# Minibinder variants against a bacterial stress-response A/B barrel protein

The target was a bacterial stress-response A/B barrel domain-containing protein.

Target sequence: MQRIRISMLGTGLVFAAGVLTGWYLGTGDQQDAHALQAQAQGSGQWLAHNVYFSLKDNSPQAKARLVEACRKYLSGHEGTVFFAAGVLAEDLNRPVNDRDFDVGLHIVFKDKAAHDRYQEHPRHKQFIEENQANWKKVRVFDSYVTPKP

Starting binder sequence: QEETFEEALRRLRDELQQALARAAMTGSQADMDEAMRRLLSLAEVWPQLSPEDRRSIIEVVENAARGVSSDSDFGRRLQSVLDALRSQ

Computed backbone of the complex, before any changes:
């Protein structure tokens, strides 16, 4: 087995802010101002990163430990807009629901760059090293999403 | 005590399962290559495996393949090995 040496990259907080004022402009000018505001806010698309874990030991205690590990290591990363982790909603069992997992992790990043820093972060690597022994499989779904203003 | 063939096979299956899950979390080429290397090592001893052990390994790979795009190089390689192993 080859041990993976992963370089730690620490990235400082980057302030990206832009405010465009044009409240008294006409309808066409107002649409232009919204487009410029979206550009100033980094394309206007967030990245929704959704991960579903199936566990070898899927006891309530093992699921709770993984959820807590998600909170401990994977919350609070730079550029995170939303974070939540939890277990399969056992009472939602419609035929169209994919129930093939035990723990769900839901993170929305402001952009791809924030996601990429998260993926290489030392806390992310430690999360993997401490928890991967109990993973039966992992499925990842990444979407660019447009927030509602 | 000396590790039996069945104990070694269970260990190697579990290591493959973990390598596949790690590759899904990291998405790195190195982790995908390691998972593939482990899979191909098990394929080398395939004729020596019982039907039960073969089904167990196939299940591990099938589970991983559900989480990998069939349009990716890794996904195509996983499916190719699966098809070859199932034909034996």
């Amino acid at each position: 087995m080859q041990r993976i040496r992963i370089s730690m990259l620490g990235t400082g907080l980057v302030f990206a802010a832009g405010v465009l004022t044009g409240w008294y402009l006409g309808t066409g000018d107002q649409q232009d101002a919204h487009a410029l505001q979206a550009q100033a806010q980094g394309s206007g698309q967030w990245l929704a990163h959704n991960v579903y874990f199936s566990l070898k030991d899927n006891s309530p205690q093992a699921k709770a430990r993984l959820v807590e590990a998600c909170r401990k290591y994977l919350s609070g990363h730079e550029g995170t807009v939303f974070f939540a982790a939890g277990v399969l909603a056992e009472d939602l069992n419609r035929p169209v629901n994919d129930r093939d997992f035990d723990v769900g992790l839901h993170i929305v990043f402001k952009d791809k760059a924030a996601h990429d820093r998260y993926q290489e972060h030392p806390r992310h690597k430690q999360f993997i090293e401490e928890n991967q022994a109990n993973w039966k499989k992992v499925r990842v779904f990444d979407s660019y999403v447009t927030p509602k203003p | 005590q000396e590790e039996t063939f069945e104990e070694a096979l269970r260990r190697l299956r579990d290591e493959l399962q973990q390598a596949l899950a790690r590759a899904a979390m990291t998405g790195s080429q190195a982790d995908m290559d390691e998972a593939m290397r482990r899979l191909l090592s098990l394929a080398e001893v395939w004729p020596q495996l019982s039907p039960e052990d073969r089904r167990s390994i196939i299940e591990v790979v099938e589970n991983a393949a559900r989480g990998v795009s069939s349009d990716s190089d890794f996904g195509r390689r996983l499916q190719s090995v699966l098809d070859a192993l199932r034909s034996q």

Every structure and binding outcome here was predicted by a model, not measured.

## Binder helix 1 at the target's nonpolar patch

Trial 1 made the mutation A21N in the binder's first helix, where alanine rested against the target's W135. Predicted binding was far weaker than for the starting design, which remained the running best. The model found no reliable placement for the variant, so there were no contacts to explain why asparagine fared poorly in this sequence.

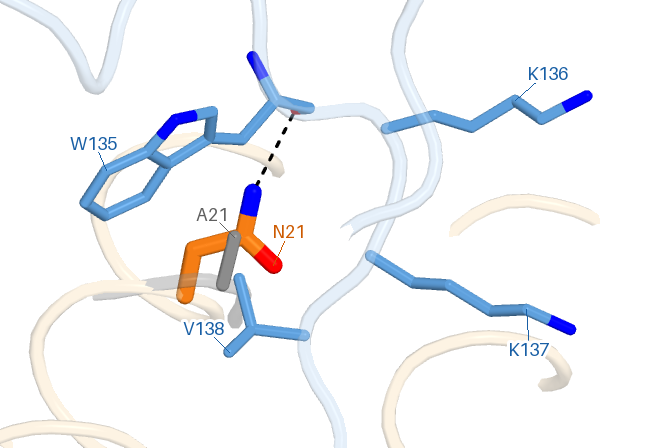
Binder mutation A21N beside target W135, K136, K137 and V138, with the old side chain in gray, the new one in orange and target residues in blue. Throughout, dashed lines are the polar contacts of just the one model drawn; some don't hold up in repeat predictions, and the text doesn't count them.

Trial 2 introduced A24I, one helical turn along, at a binder alanine that touched target V138. Computed binding went down, and the mutation was dropped. The binder's position became uncertain. Isoleucine is chemically suited to a valine neighbor, so its size may have been the difficulty.

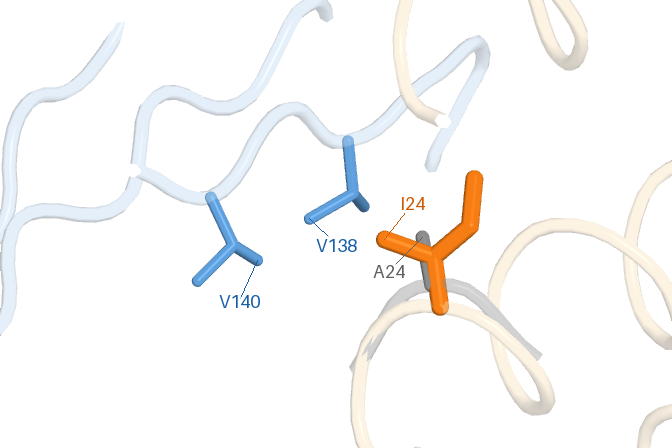
Binder mutation A24I with target V138 and V140.

In trial 3, M25H replaced a binder methionine that lay among target F53, F127, I128, W135 and V138. By the model, this variant was far less likely to bind than the starting design, and it had no dependable pose. Methionine is flexible and nonpolar, and a rigid, more polar histidine ring probably could not settle among those hydrophobic side chains.

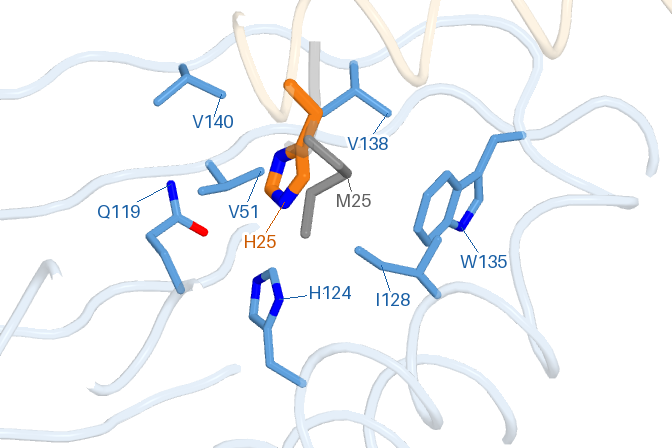
Binder mutation M25H, laid onto the earlier design's pose, near target V51, H124, I128, W135 and V138.

## The binder residues facing target K137 and K56

Trial 4 combined A64G and R66E in binder helix 3. A64 had no consistent contact with the target, while R66 formed a salt bridge with target D100 and sat close to the positive charge of target K137. Predicted binding was far stronger, and the double mutant became the running best. G64 also made no lasting contact, but E66 lay against K137 and formed a salt bridge with it, at the price of a like charge near D100. Pairing with K137 may have mattered more than pairing with D100, although neither mutation was tested alone and the gain cannot be assigned to one.

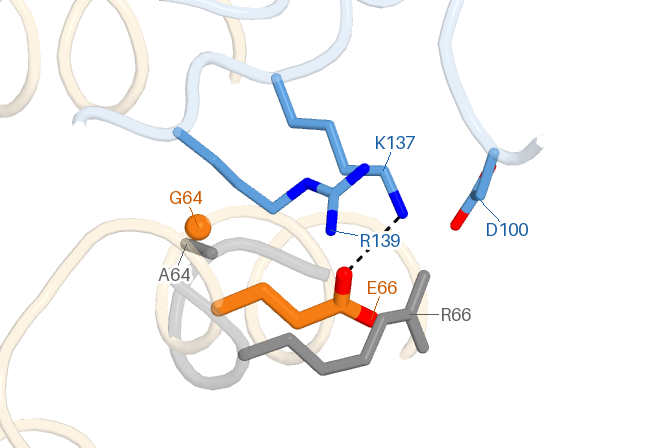
Binder mutations R66E and A64G with target D100, K137 and R139.

Trial 5 added D14L in helix 1, where the binder's aspartate only grazed target K56. The variant was far inferior to the running best by the score and was set aside. It could not be placed on the target with confidence. Even a loosely contacting acid can complement a nearby lysine, and leucine may have been too hydrophobic for this polar edge.

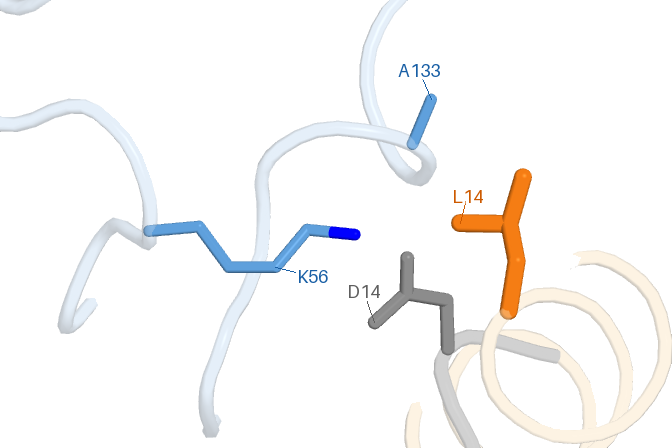
Binder mutation D14L with target K56 and A133.

The mutation in trial 6 was Q17Y, at a binder glutamine that leaned on target K56 and K136. Computed binding fell steeply, and Q17 stayed. No trustworthy complex emerged, though a bulky aromatic ring plausibly fitted less well beside the two lysines than a slender, flexible amide side chain.

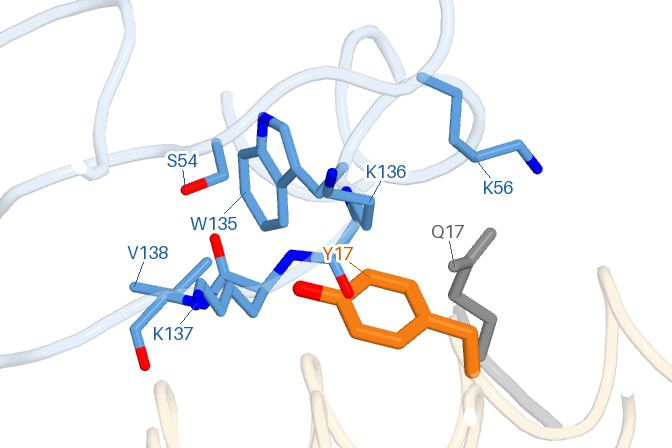
Binder mutation Q17Y, laid onto the earlier design's pose, near target K56, W135, K136 and K137.

## The target helix from I128 to Q132

Trial 7 tested R22S. The binder's arginine had touched target I128, formed a salt bridge with E129 and hydrogen-bonded to Q132. Predicted binding was weaker, leaving the running best unchanged. Serine retained a hydrogen bond to Q132 but reached neither I128 nor E129, which suggested that a long side chain was useful here.

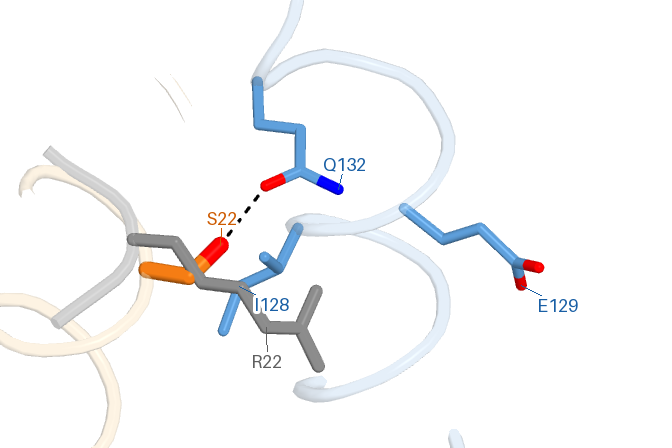
Binder mutation R22S with target I128, E129 and Q132.

Trial 8 paired Q18L with R22M. Binder Q18 had rested on target Q132, and R22 had engaged target I128, E129 and Q132. Computed binding stayed about level, and the pair was not carried forward. The binder adopted a different pose, with L18 against target E129 and Q132, and M22 against target K125 and I128. The new packing may have offset the lost polar interactions, but the two mutations and the change of pose could not be disentangled.

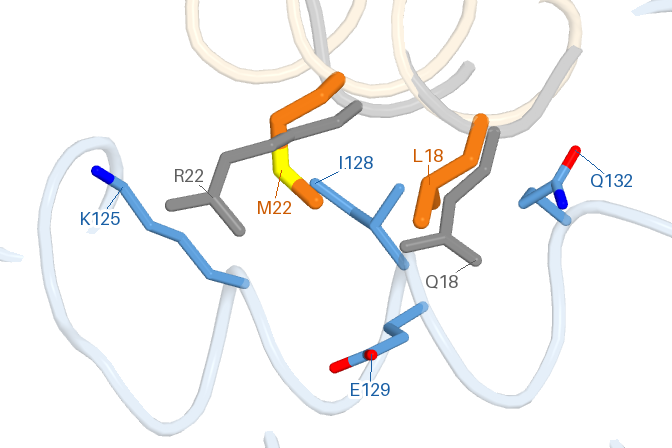
Binder mutations R22M and Q18L, with the old binder laid onto the new pose, beside target K125, I128, E129 and Q132.

## The target segment from W135 to V138

Trial 9 made N63R in binder helix 3, where asparagine lay against target K137. The model rated the variant much less likely to bind than the running best and gave it no convincing placement. A long, positively charged arginine may have been repelled by target K136 and K137, or may have lacked room.

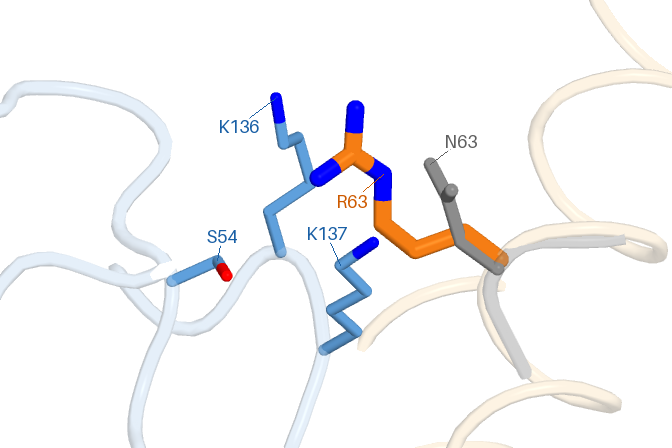
Binder mutation N63R, laid onto the earlier design's pose, near target S54, K136 and K137.

In trial 10, Q17S shortened the binder side chain that contacted target K56 and K136. Predicted binding was much weaker, and the mutation was discarded. The binder shifted, and serine only brushed target K56, W135 and K136. It was probably too short to maintain the contacts that glutamine made.

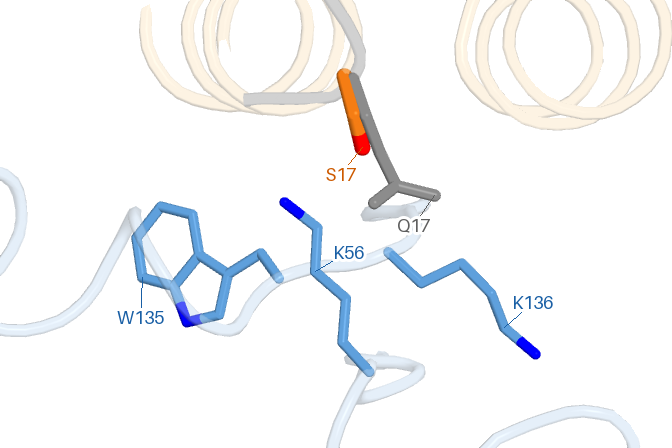
Binder mutation Q17S with target K56, W135 and K136.

Trial 11 applied A21V to the binder alanine touching target W135. By the score, the result was far inferior to the running best. Valine still touched W135, but the pose moved. Binder Q17 gained a hydrogen bond to the W135 backbone, while binder A24 lost target V138 and binder M25 lost target F127 and W135. Valine branches close to the backbone and may have levered the helix away from the nonpolar patch.

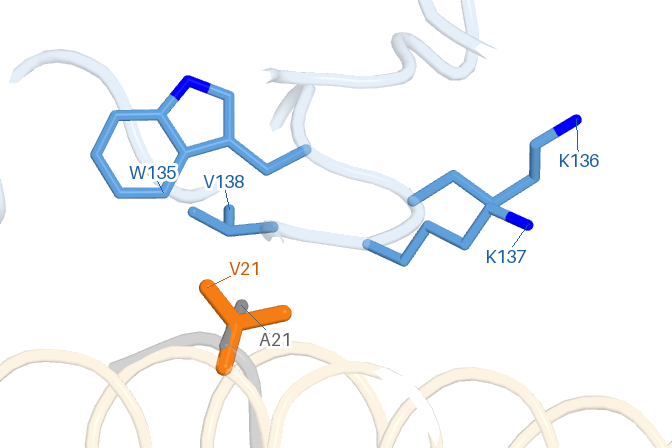
Binder mutation A21V, with the old binder laid onto the new pose, beside target W135, K136, K137 and V138.

Trial 12 repeated A21N, again replacing the alanine against target W135, now in a binder carrying A64G and R66E. Computed binding went up, and this variant became the running best. N21 hydrogen-bonded to the backbone of target W135 and contacted W135, K137 and V138, although binder Q17 no longer rested on target K56. The new hydrogen bond was a likely source of the gain. The same mutation had been strongly unfavorable in trial 1, so its effect depended on the rest of the binder. Perhaps the helix 3 mutations held the binder where the amide could find its partner.

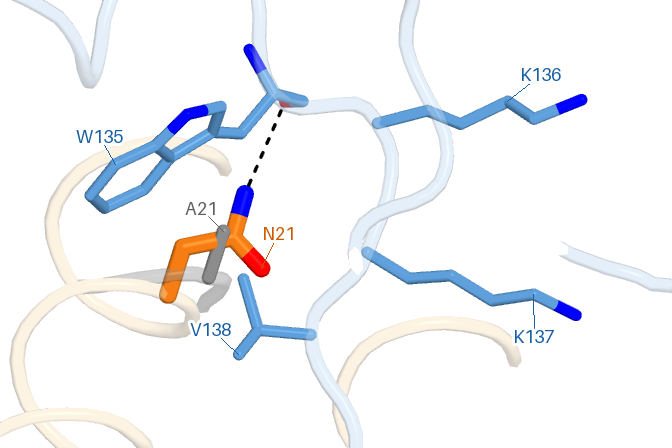
Binder mutation A21N with target W135, K136, K137 and V138.

Trial 13 introduced A24V at the binder alanine next to target V138. Predicted binding was stronger, and V24 joined G64, E66 and N21 in the running best. Valine kept the V138 contact, while binder N21 lost its contact with target K137. A modestly larger nonpolar side chain probably filled the space more snugly. The isoleucine of trial 2 may have been too large, but it was tested in the starting sequence, so size was not the only difference.

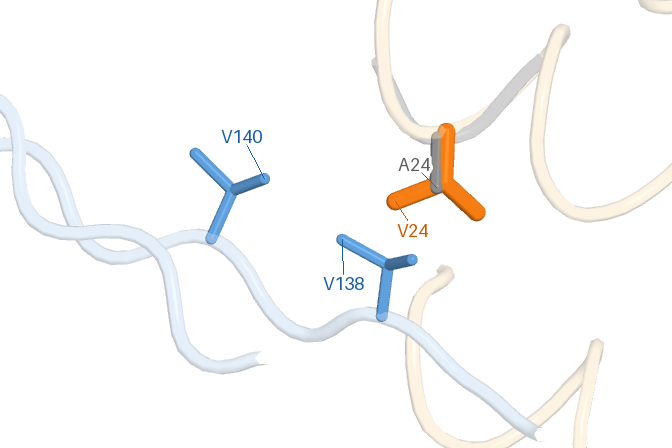
Binder mutation A24V with target V138 and V140.

Trial 14 made N21T and N63H together. Binder N21 had hydrogen-bonded to the target's W135 backbone and touched W135 and V138, and binder N63 had contacted target K137. The variant was less likely to bind, by the model, and both asparagines stayed. T21 touched target W135, K137 and V138 without the hydrogen bond, H63 lay against K136 and K137, and binder Q17 gained a contact with K136. The added packing may not have made up for the missing hydrogen bond, though either mutation could have caused the decline.

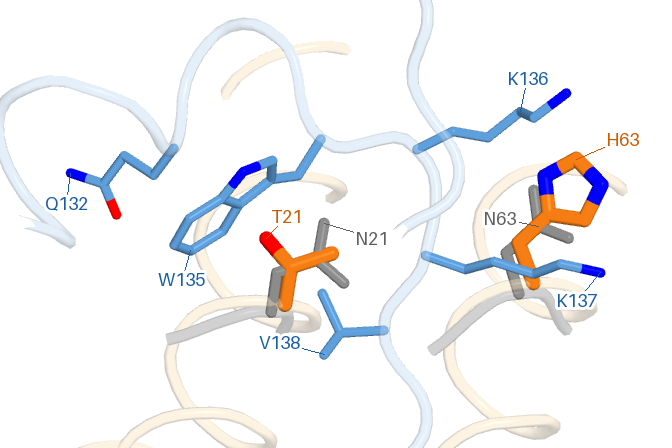
Binder mutations N21T and N63H with target Q132, W135, K136, K137 and V138.

## The target loop at K56

Trial 15 tested Q17F. In the running best, this binder glutamine lay against target K56 and hydrogen-bonded to it. Computed binding dropped sharply, and the mutation was not kept. The model could not settle on a pose. Phenylalanine's side chain cannot make that hydrogen bond and, like tyrosine earlier, may have been too bulky.

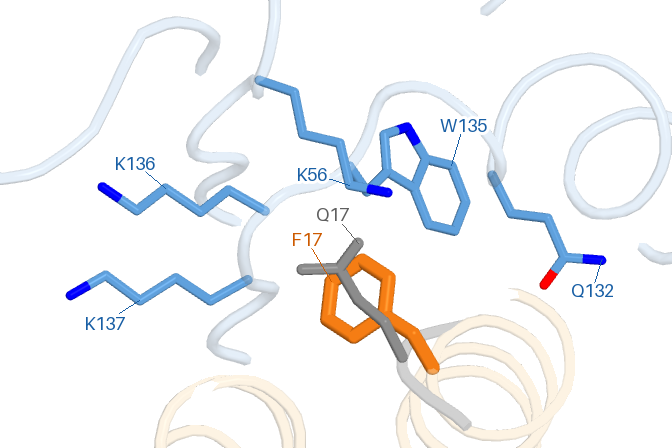
Binder mutation Q17F with target K56, Q132, W135, K136 and K137.

In trial 16, D14N removed the charge from a binder aspartate that by then formed a salt bridge with target K56. Predicted binding was essentially unchanged, and the running best kept D14. Asparagine made only glancing contact with K56, so the salt bridge appeared to contribute little. Taken with D14L in an earlier background, this suggested that a small polar side chain mattered more than the charge.

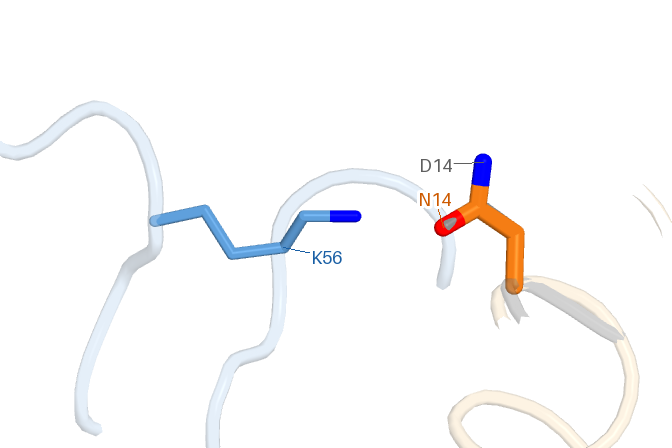
Binder mutation D14N, with the old binder laid onto the new pose, beside target K56.

Trial 17 made Q17H, replacing the binder glutamine that touched and hydrogen-bonded to target K56. This variant was inferior to the running best by the score. Histidine contacted target K56 and K136 and hydrogen-bonded to the backbone of W135 and K136, and binder N63 gained a contact with K136. However, K56 lost both its hydrogen bond from position 17 and its salt bridge with binder D14. Looser engagement of K56 may have outweighed the new interactions, but the salt bridge had seemed dispensable in trial 16, so the contacts did not fully explain the result.

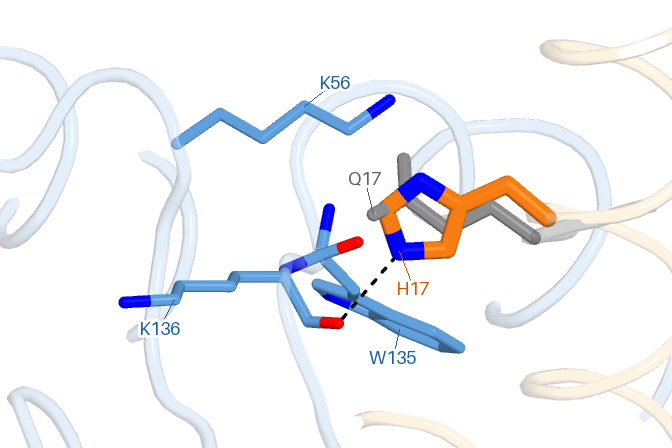
Binder mutation Q17H with target K56, W135 and K136.

## The interface as a whole

The best design overall was that of trial 13, carrying A21N, A24V, A64G and R66E. Its predicted binding was far stronger than that of the starting design, and its interface was modeled with confidence.

Final binder sequence: QEETFEEALRRLRDELQQALNRAVMTGSQADMDEAMRRLLSLAEVWPQLSPEDRRSIIEVVENGAEGVSSDSDFGRRLQSVLDALRSQ

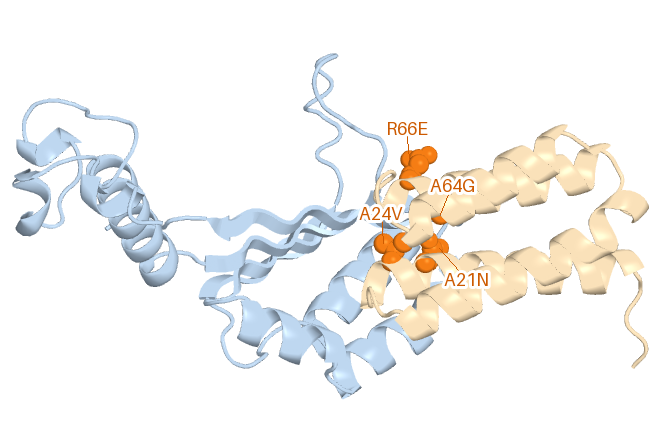
The whole final complex, with the target in pale blue, the binder in pale orange and the side chains that differ from the start as orange spheres.

The predictions favored a binder whose first helix brought well-fitted nonpolar side chains to the target's hydrophobic patch. A flexible methionine at binder position 25 reached target F53, F127, I128, W135 and V138, and a compact valine at 24 met V138. Nearby, the backbone of binder M25 and T26 hydrogen-bonded to target Q119. At binder position 21, asparagine bonded to the target's W135 backbone was preferred, but only with the helix 3 mutations present. On that helix, the favored combination was glycine at 64 with glutamate at 66 facing target K137, alongside a small, neutral asparagine at 63.

Around this center, the model preferred a small polar residue at binder position 14, glutamine at 17 beside target K56, and a side chain at 22 long enough to reach target I128. The binder substitutions to avoid, by these predictions, were leucine at 14, rings or a short serine at 17, valine at 21, serine at 22, histidine at 25 and arginine at 63. The evidence was less direct against isoleucine at 24, tried only in the starting sequence, and against threonine at 21 and histidine at 63, tried only together.